# Redesigning a minibinder against a bacterial alkyl hydroperoxide reductase subunit C/thiol-specific antioxidant domain-containing protein

Target sequence: MRYWRVPSPITSLVLFAIAQLWGACGTTKAQAPTLRPASTSRLELTVSRLGGGTLALGALRKQVVVLTLFTTWSLRAQAETSRFNQIAARYAGKGVVVVGVALQRRGRALVKTYVDFVGLRFPVGIADPEDLRLVGALGLTKRVPRTLLYDQRGHLRQDHSAGQTDFPRLIEGIGKLLRSGAPPLVQRRSP

Starting binder: MEKEWPKMTEEEAKKRLDELGLKNPFSREIYLAYAKVAREKGWPARLYKEDGDIILEPEEVED

A model of the two together, with the target as the first chain:
């Protein structure tokens, strides 16, 4: 005999309470850290600089590095540019650098047009997405834009590789790195 | 056969962007600026849609 019962308010409350207990059990800070564990390798990469010369990303030690990988034709990357300009301005002189890298083998003068037209306010490099040194340093970039957050020692702490940047998580990560990298306060002066 | 992006008139370029569904004025201006630079430099390029992006891909022309 098949029997269907309409869910009672009591049954709905029990299911709701179980879901809330699961949520409460997962509310501790240690359950979902903003920062991944420090990578085993450190950022070591030199790319061509827009306008000539090079950008040595390994020379950015002692600073938090926000590395944004883009192409000049990605609508999603185009939509993120004002946010990276704001981050560069917000943390200017505060131990954070934003660096952009256009992942394109050709059309380098189109990169300059993009930078000038959009008004990017941070250093921009250019790299071939299949360059073995780039792939060795960053892994293969499957989707653009991709944003990487490196700590002051050059270890990767966030990788936004799903085709858009989670800006709230990025900002929280920057803040945490700045607090953890601050020099220790003067030792307590106890007589 | 699609006309290469930098060989389009401004009106043809705007029509192409409409066909690709690009409404955002900021992004439209970026692609129009590209067309101007590519024409001045002789860089052929193709404009097409892929995975929600509108791609302007420069090509080398062997002449």
């Amino acid at each position: 005999m098949r029997y269907w019962r309409v869910p009672s308010p009591i049954t709905s409350l029990v299911l709701f309470a179980i879901a809330q207990l699961w949520g409460a059990c997962g509310t501790t800070k240690a359950q979902a850290p903003t920062l991944r564990p420090a990578s085993t390798s450190r950022l070591e990469l030199t790319v061509s600089r827009l306008g000539g010369g090079t950008l040595a990303l390994g020379a950015l030690r002692k600073q938090v590095v926000v590395l944004t990988l883009f192409t000049t034709w990605s609508l999603r990357a185009q939509a993120e540019t004002s946010r990276f300009n704001q981050i560069a301005a917000r943390y200017a002189g505060k131990g954070v650098v934003v660096v952009g890298v256009a992942l394109q083998r050709r059309g380098r003068a189109l990169v300059k047009t993009y930078v000038d037209f959009v008004g990017l306010r941070f250093p921009v490099g250019i790299a071939d997405p299949e360059d073995l040194r780039l792939v060795g340093a960053l892994g293969l970039t499957k989707r653009v834009p991709r944003t990487l957050l490196y700590d002051q020692r050059g270890h990767l702490r966030q990788d936004h590789s799903a085709g858009q940047t989670d800006f709230p998580r990025l900002i929280e990560g920057i803040g945490k790195l700045l607090r953890s990298g601050a020099p220790p306060l003067v030792q307590r002066r106890s007589p | 056969m699609e006309k290469e992006w930098p060989k389009m008139t401004e009106e043809e370029a705007k029509k192409r962007l409409d066909e690709l569904g690009l409404k955002n004025p900021f992004s439209r201006e970026i692609y129009l600026a590209y067309a101007k630079v590519a024409r001045e430099k002789g860089w052929p390029a193709r404009l097409y849609k892929e995975d929600g992006d509108i791609i302007l891909e420069p090509e080398e022309v062997e002449d």

All structures and outcomes here reflect a model's predictions rather than experimental measurements.

## Step 1: Glu29Phe and Leu56Val

Binder Glu29, in helix 2, rested against target Phe117, while Leu56, in strand 2, grazed target Trp73. Replacing both was predicted to destabilize the complex greatly. No reliable pose emerged, and neither replacement could be blamed alone.

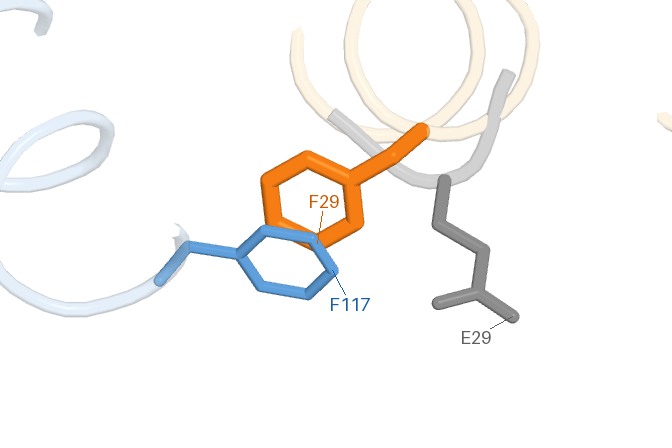
Glu29Phe is overlaid on the earlier pose near Phe117, with the old side chain gray, the new one orange and the target blue. Each close-up shows one of several predicted models, with close polar atoms joined by dashes; the text counts only contacts that most of the models share.

## Step 2: Leu22Phe

The binder's loop residue Leu22 lay against target Leu75. Phenylalanine brought a large predicted loss. The model could not place the binder confidently, perhaps because a rigid ring did not fit the leucine's space.

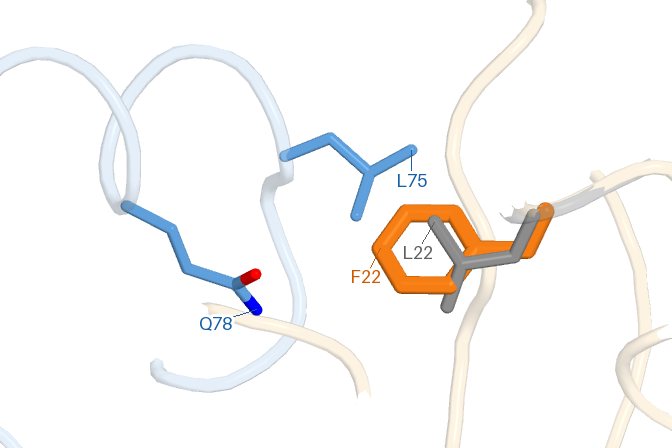
Leu22Phe is overlaid on the earlier pose near target Leu75 and Gln78.

## Step 3: Tyr34Thr

From helix 2, binder Tyr34 touched target Thr72, Leu110, Thr113 and Tyr114 and hydrogen-bonded to the Thr72 backbone. With threonine, predicted binding was reduced. The pose became uncertain, and so short a side chain probably could not cover that patch.

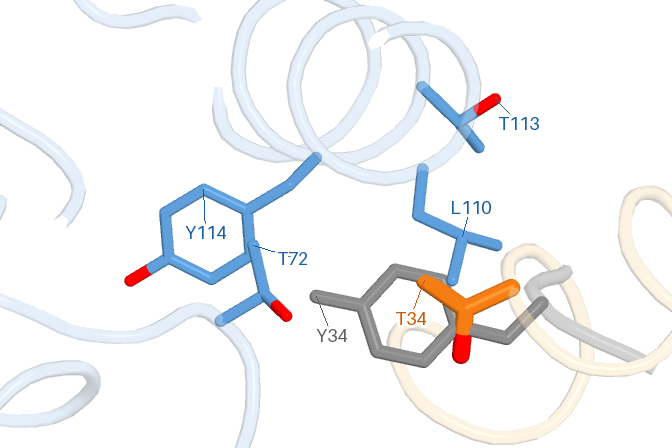
Tyr34Thr is shown with target Thr72, Leu110, Thr113 and Tyr114.

## Step 4: Tyr34Met and Ile54Val

This step paired a replacement of the same tyrosine with one of binder Ile54, which met target Leu75 from strand 2. Predicted binding was essentially unchanged, so the starting design remained the incumbent.

In a shifted pose, Met34 touched target Thr72 and Tyr114, and Val54 still reached Leu75. A long nonpolar side chain may have partly substituted for the ring, helped by new contacts elsewhere.

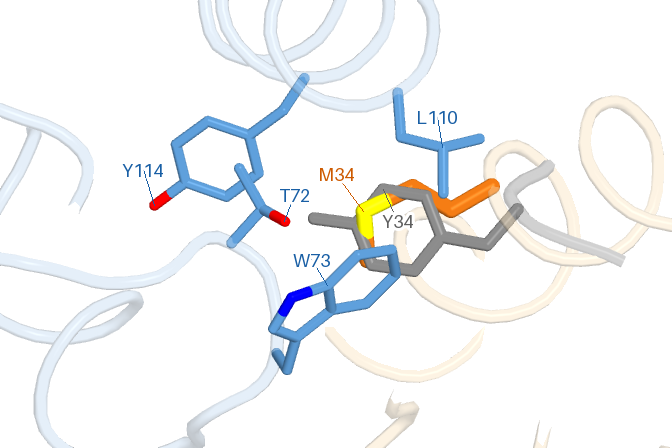
Tyr34Met is shown near target Thr72, Trp73, Leu110 and Tyr114, with the old binder overlaid on the new pose.

## Step 5: Ile54Met and Leu56Tyr

Binder Ile54 contacted target Leu75, and Leu56 only brushed Trp73. By the model, the variant was far less likely to bind. It had no dependable pose, leaving the cause unexplained.

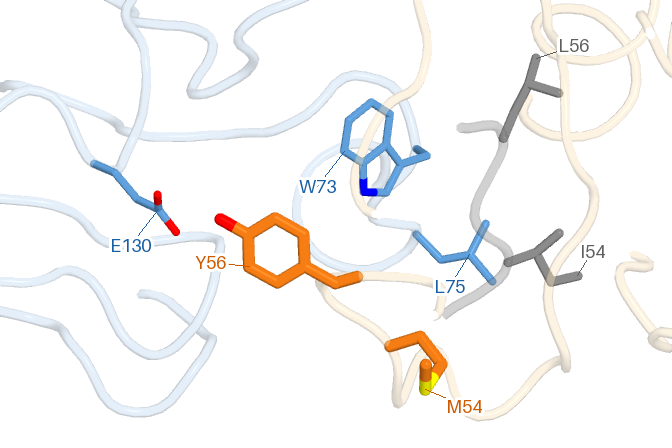
Ile54Met and Leu56Tyr are overlaid on the earlier pose near target Trp73, Leu75 and Glu130.

## Step 6: Leu56Pro and Glu60Lys

Binder Leu56 sat at the edge of target Trp73, and the loop residue Glu60 leaned on target Arg106. The pair was far inferior by the score, with no trustworthy pose. Proline lacks the backbone NH used in strand pairing, and lysine may have been repelled by the arginine; either could have contributed.

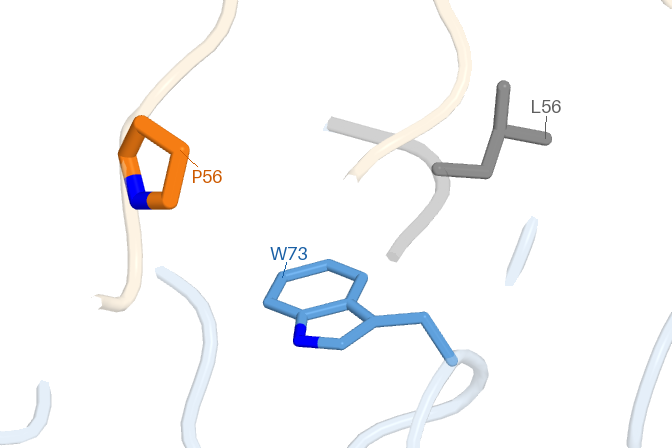
Leu56Pro is overlaid on the earlier pose near target Trp73.

## Step 7: Asp53Ala

Binder Asp53, in strand 2, touched target Ser74 and hydrogen-bonded to the Leu75 backbone. Alanine was predicted to destabilize the complex severely. No convincing pose remained, suggesting that the carboxylate anchored the strand.

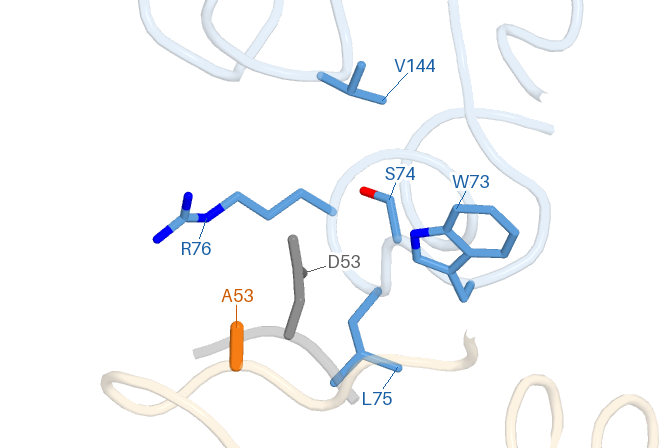
Asp53Ala is overlaid on the earlier pose near target Trp73, Ser74, Leu75 and Arg76.

## Step 8: Tyr34Arg and Glu59Asp

Binder Tyr34 covered the patch around target Leu110 and Tyr114, whereas Glu59, in a loop, hardly reached target Arg106. Predicted binding fell sharply, and the pose was unresolved. Burying arginine's charge may have been costly, though that replacement was not isolated.

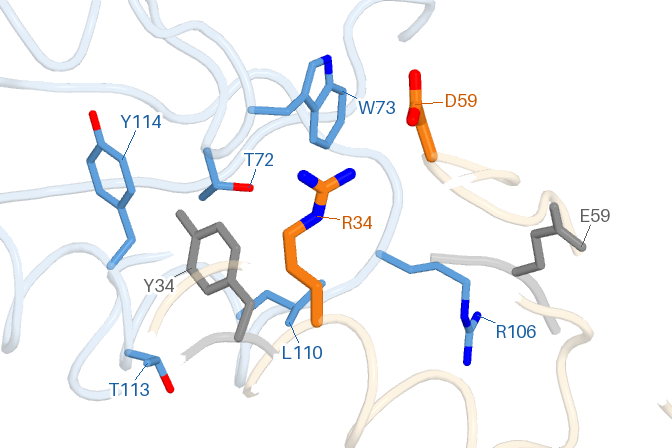
Tyr34Arg and Glu59Asp are shown with target residues including Thr72, Arg106, Leu110 and Tyr114.

## Step 9: Ser27Thr and Glu59Val

Binder Ser27, in helix 2, hydrogen-bonded to target Gln78, and Glu59 skimmed Arg106. Together the replacements gave a large predicted loss. The model settled on no pose; threonine's extra methyl may have crowded the site, but valine could also have been responsible.

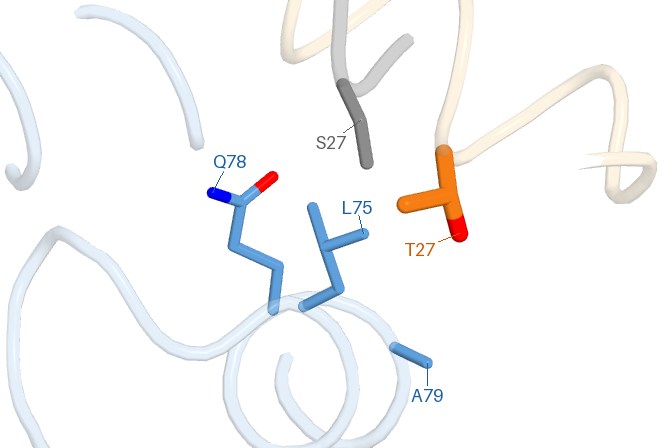
Ser27Thr is shown with target Leu75, Gln78 and Ala79.

## Step 10: Glu29Met

Binder Glu29 lay against target Phe117. With methionine, predicted binding improved, and this variant became the incumbent.

Met29 kept the same partner. An uncharged, flexible side chain probably suited the aromatic surface better than a carboxylate. The phenylalanine of step 1 was also nonpolar, but it was stiffer and came with another replacement.

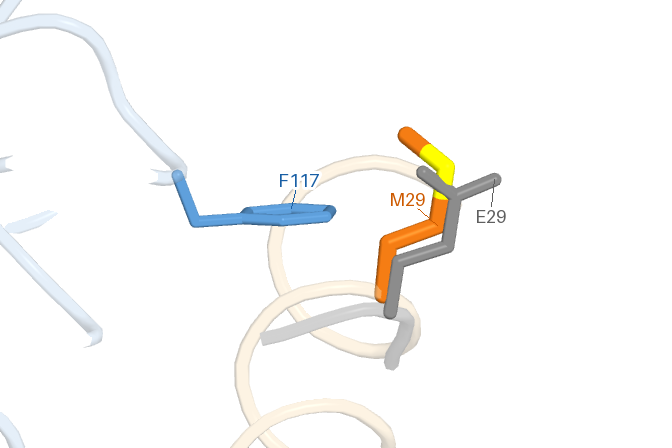
Glu29Met is shown with target Phe117.

## Step 11: Ile30Met and Tyr34Arg

Binder Ile30, in helix 2, nestled among target Gln78, Tyr114, Phe117 and Val118, one turn from Tyr34 and its neighboring patch. The variant was much less likely to bind, by the model, and lacked a credible pose. Arginine at position 34 was again a suspect, leaving methionine's own effect unknown.

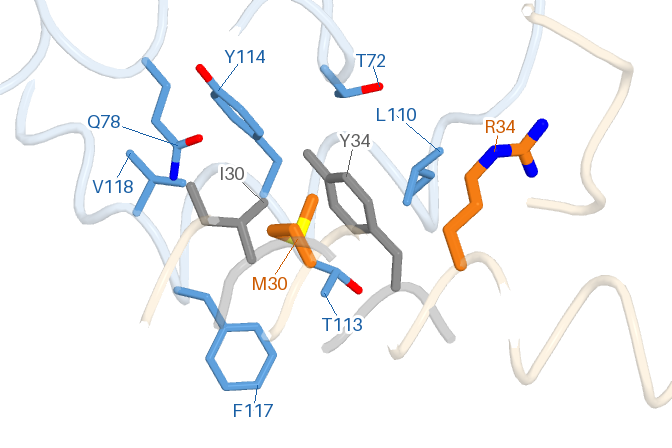
Ile30Met and Tyr34Arg are shown with target residues including Gln78, Leu110, Tyr114 and Phe117.

## Step 12: Ile54Leu and Glu60Lys

In the incumbent, binder Ile54 only grazed target Trp73 and Leu75. Glu60 touched target Gly107 and hydrogen-bonded to the backbones of Arg108 and Ala109. The variant was inferior by the score.

Leu54 rested on Leu75, but Lys60 found no lasting partner. Losing the glutamate's hydrogen bonds may have outweighed a new salt bridge from binder Glu62 to target Arg106.

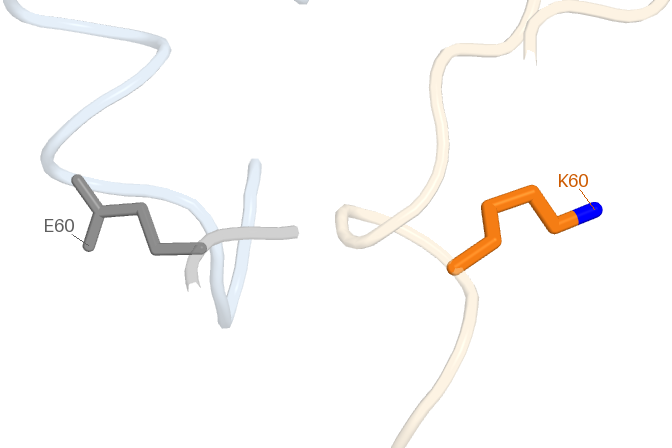
Glu60Lys is shown with the old binder overlaid on the new pose and no target residue close enough to draw.

## Step 13: Ser27Leu

Binder Ser27 hydrogen-bonded to target Gln78. Leucine produced a predicted loss.

Leu27 met target Leu75, but the pose shifted: binder Leu22 left Leu75, Ile30 left Gln78, and Tyr31 lost its hydrogen bond to the Trp73 backbone. Together with step 9, this suggested little room beyond a serine.

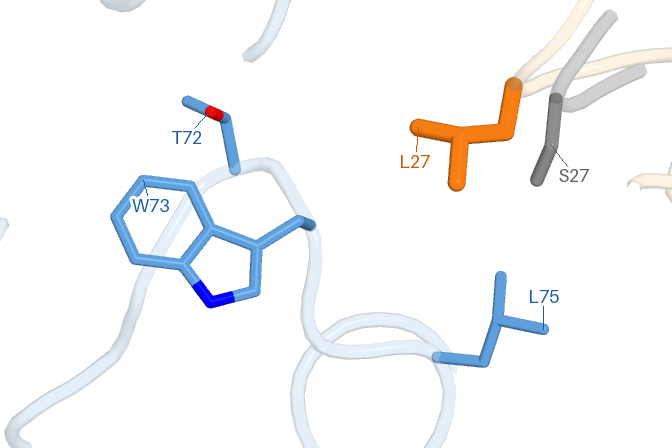
Ser27Leu is shown near target Thr72, Trp73 and Leu75, with the old binder overlaid on the new pose.

## Step 14: Phe26Lys and Ile30Leu

In helix 2, binder Phe26 touched target Val118, and Ile30 contacted Gln78, Tyr114, Phe117 and Val118. The pair was predicted to stabilize the complex, and both replacements were carried forward.

Lys26 lay against Phe117, while Leu30 kept all the isoleucine's partners except Val118. Binder Ala33 lost touch with Phe117. The contacts did not explain the gain, although both new residues generally favor helices.

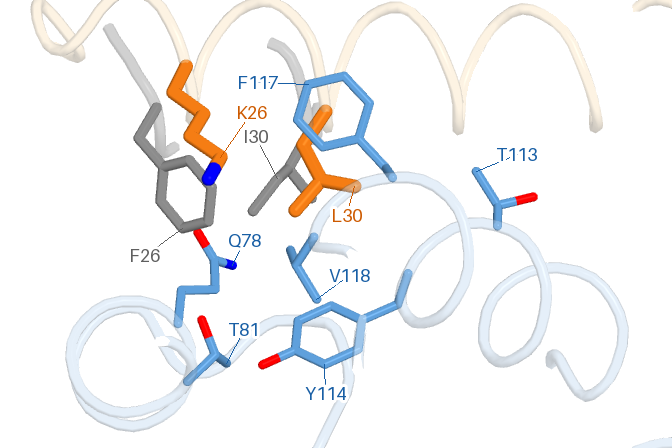
Phe26Lys and Ile30Leu are shown with target residues including Gln78, Tyr114, Phe117 and Val118.

## Step 15: Val37Met and Leu56Trp

Binder Val37, in helix 2, sat against target Leu110 and Thr113, and Leu56 lightly touched Trp73 and Leu110. Predicted binding was greatly reduced, with no reliable pose. Either larger side chain might have overfilled the space around Leu110.

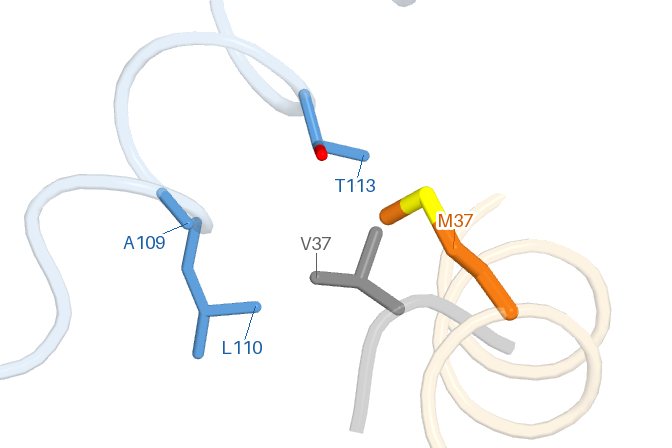
Val37Met is overlaid on the earlier pose near target Ala109, Leu110 and Thr113.

## Step 16: Val37Leu

Here binder Val37, against target Leu110 and Thr113, was replaced alone. The model judged the variant less likely to bind.

Leu37 kept Leu110 but traded Thr113 for Ala109, and a salt bridge between binder Glu57 and target Arg106 disappeared. The compact valine probably fitted better.

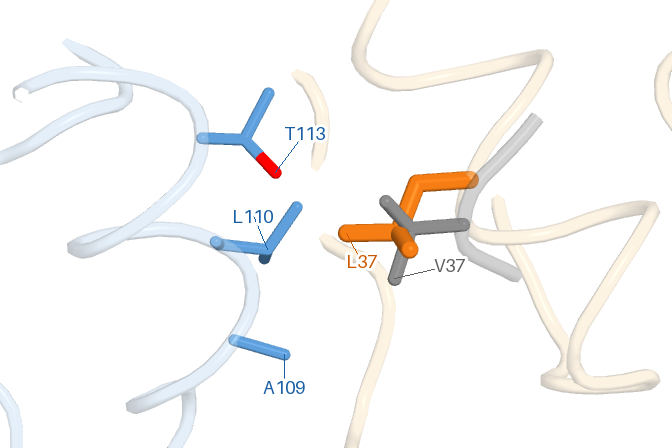
Val37Leu is shown with target Ala109, Leu110 and Thr113.

## Step 17: Ile55Phe and Leu56Phe

In strand 2, binder Ile55 rested on target Trp73, while Leu56 brushed Trp73 and Leu110. The double replacement was superior by the score and became the incumbent.

Phe55 touched target Ser74, and Phe56 lay against Leu110 and made a backbone-to-backbone hydrogen bond with Trp73. The binder's tyrosines changed hydrogen-bond partners, Tyr31 from the Trp73 backbone to that of Leu75, and Tyr34 from the Thr72 backbone to Gln78. The rings may together have seated the strand more closely against the target loop.

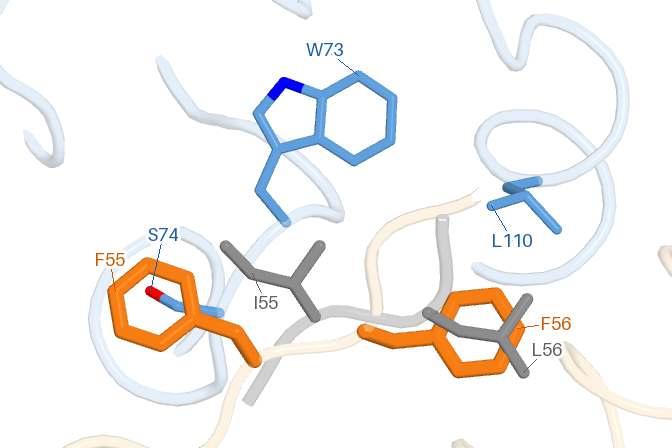
Ile55Phe and Leu56Phe are shown with target Trp73, Ser74 and Leu110.

## Step 18: Tyr34Gln and Phe55Ile

Binder Tyr34 now touched target Thr72, Gln78, Leu110, Thr113 and Tyr114 and hydrogen-bonded to Gln78, while Phe55 lay on Ser74. A large predicted loss followed.

Gln34 hydrogen-bonded to Thr72 and kept Leu110, but lost the other partners. Ile55 returned to Trp73, and the backbone hydrogen bond between binder Ile54 and target Leu75 vanished. Reduced nonpolar coverage and looser strand pairing may both have contributed.

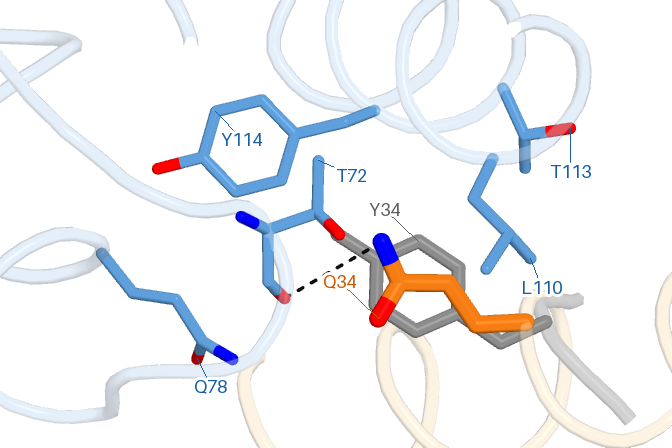
Tyr34Gln is shown with target Thr72, Gln78, Leu110, Thr113 and Tyr114.

## The final design

The best design came from step 17 and carried Phe26Lys, Glu29Met, Ile30Leu, Ile55Phe and Leu56Phe. Its interface was confidently modelled, and its predicted binding was far better than the starting design's.

Final binder: MEKEWPKMTEEEAKKRLDELGLKNPKSRMLYLAYAKVAREKGWPARLYKEDGDIFFEPEEVED

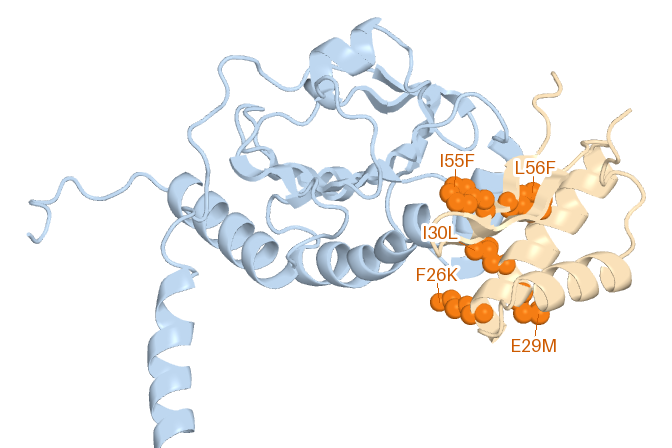
The final complex is shown with the target pale blue, the binder pale orange and the replaced side chains as orange spheres.

## What this target wants from a binder

Against the target's Leu110, Thr113, Tyr114 and Phe117, the predictions favored a largely nonpolar helix face: flexible methionine at binder position 29, leucine at 30 (with lysine at 26), tyrosine at 34 and compact valine at 37. Methionine at 34 was tolerated alongside Ile54Val, but variants with short, polar or charged replacements there lost ground.

Along target Trp73 to Arg76, they favored a strand paired through the backbones of binder residues 54 and 56, with Asp53 as a polar anchor. Phenylalanines at 55 and 56 helped as a pair; other replacements at 56 appeared only in unfavorable pairs and could not be judged alone. Binder Leu22, Ser27 and Tyr31 surrounded target Leu75.

The predictions argued against removing the carboxylate at binder position 53, against added bulk at 22, 27 or 37 and, less certainly, against lysine at 60.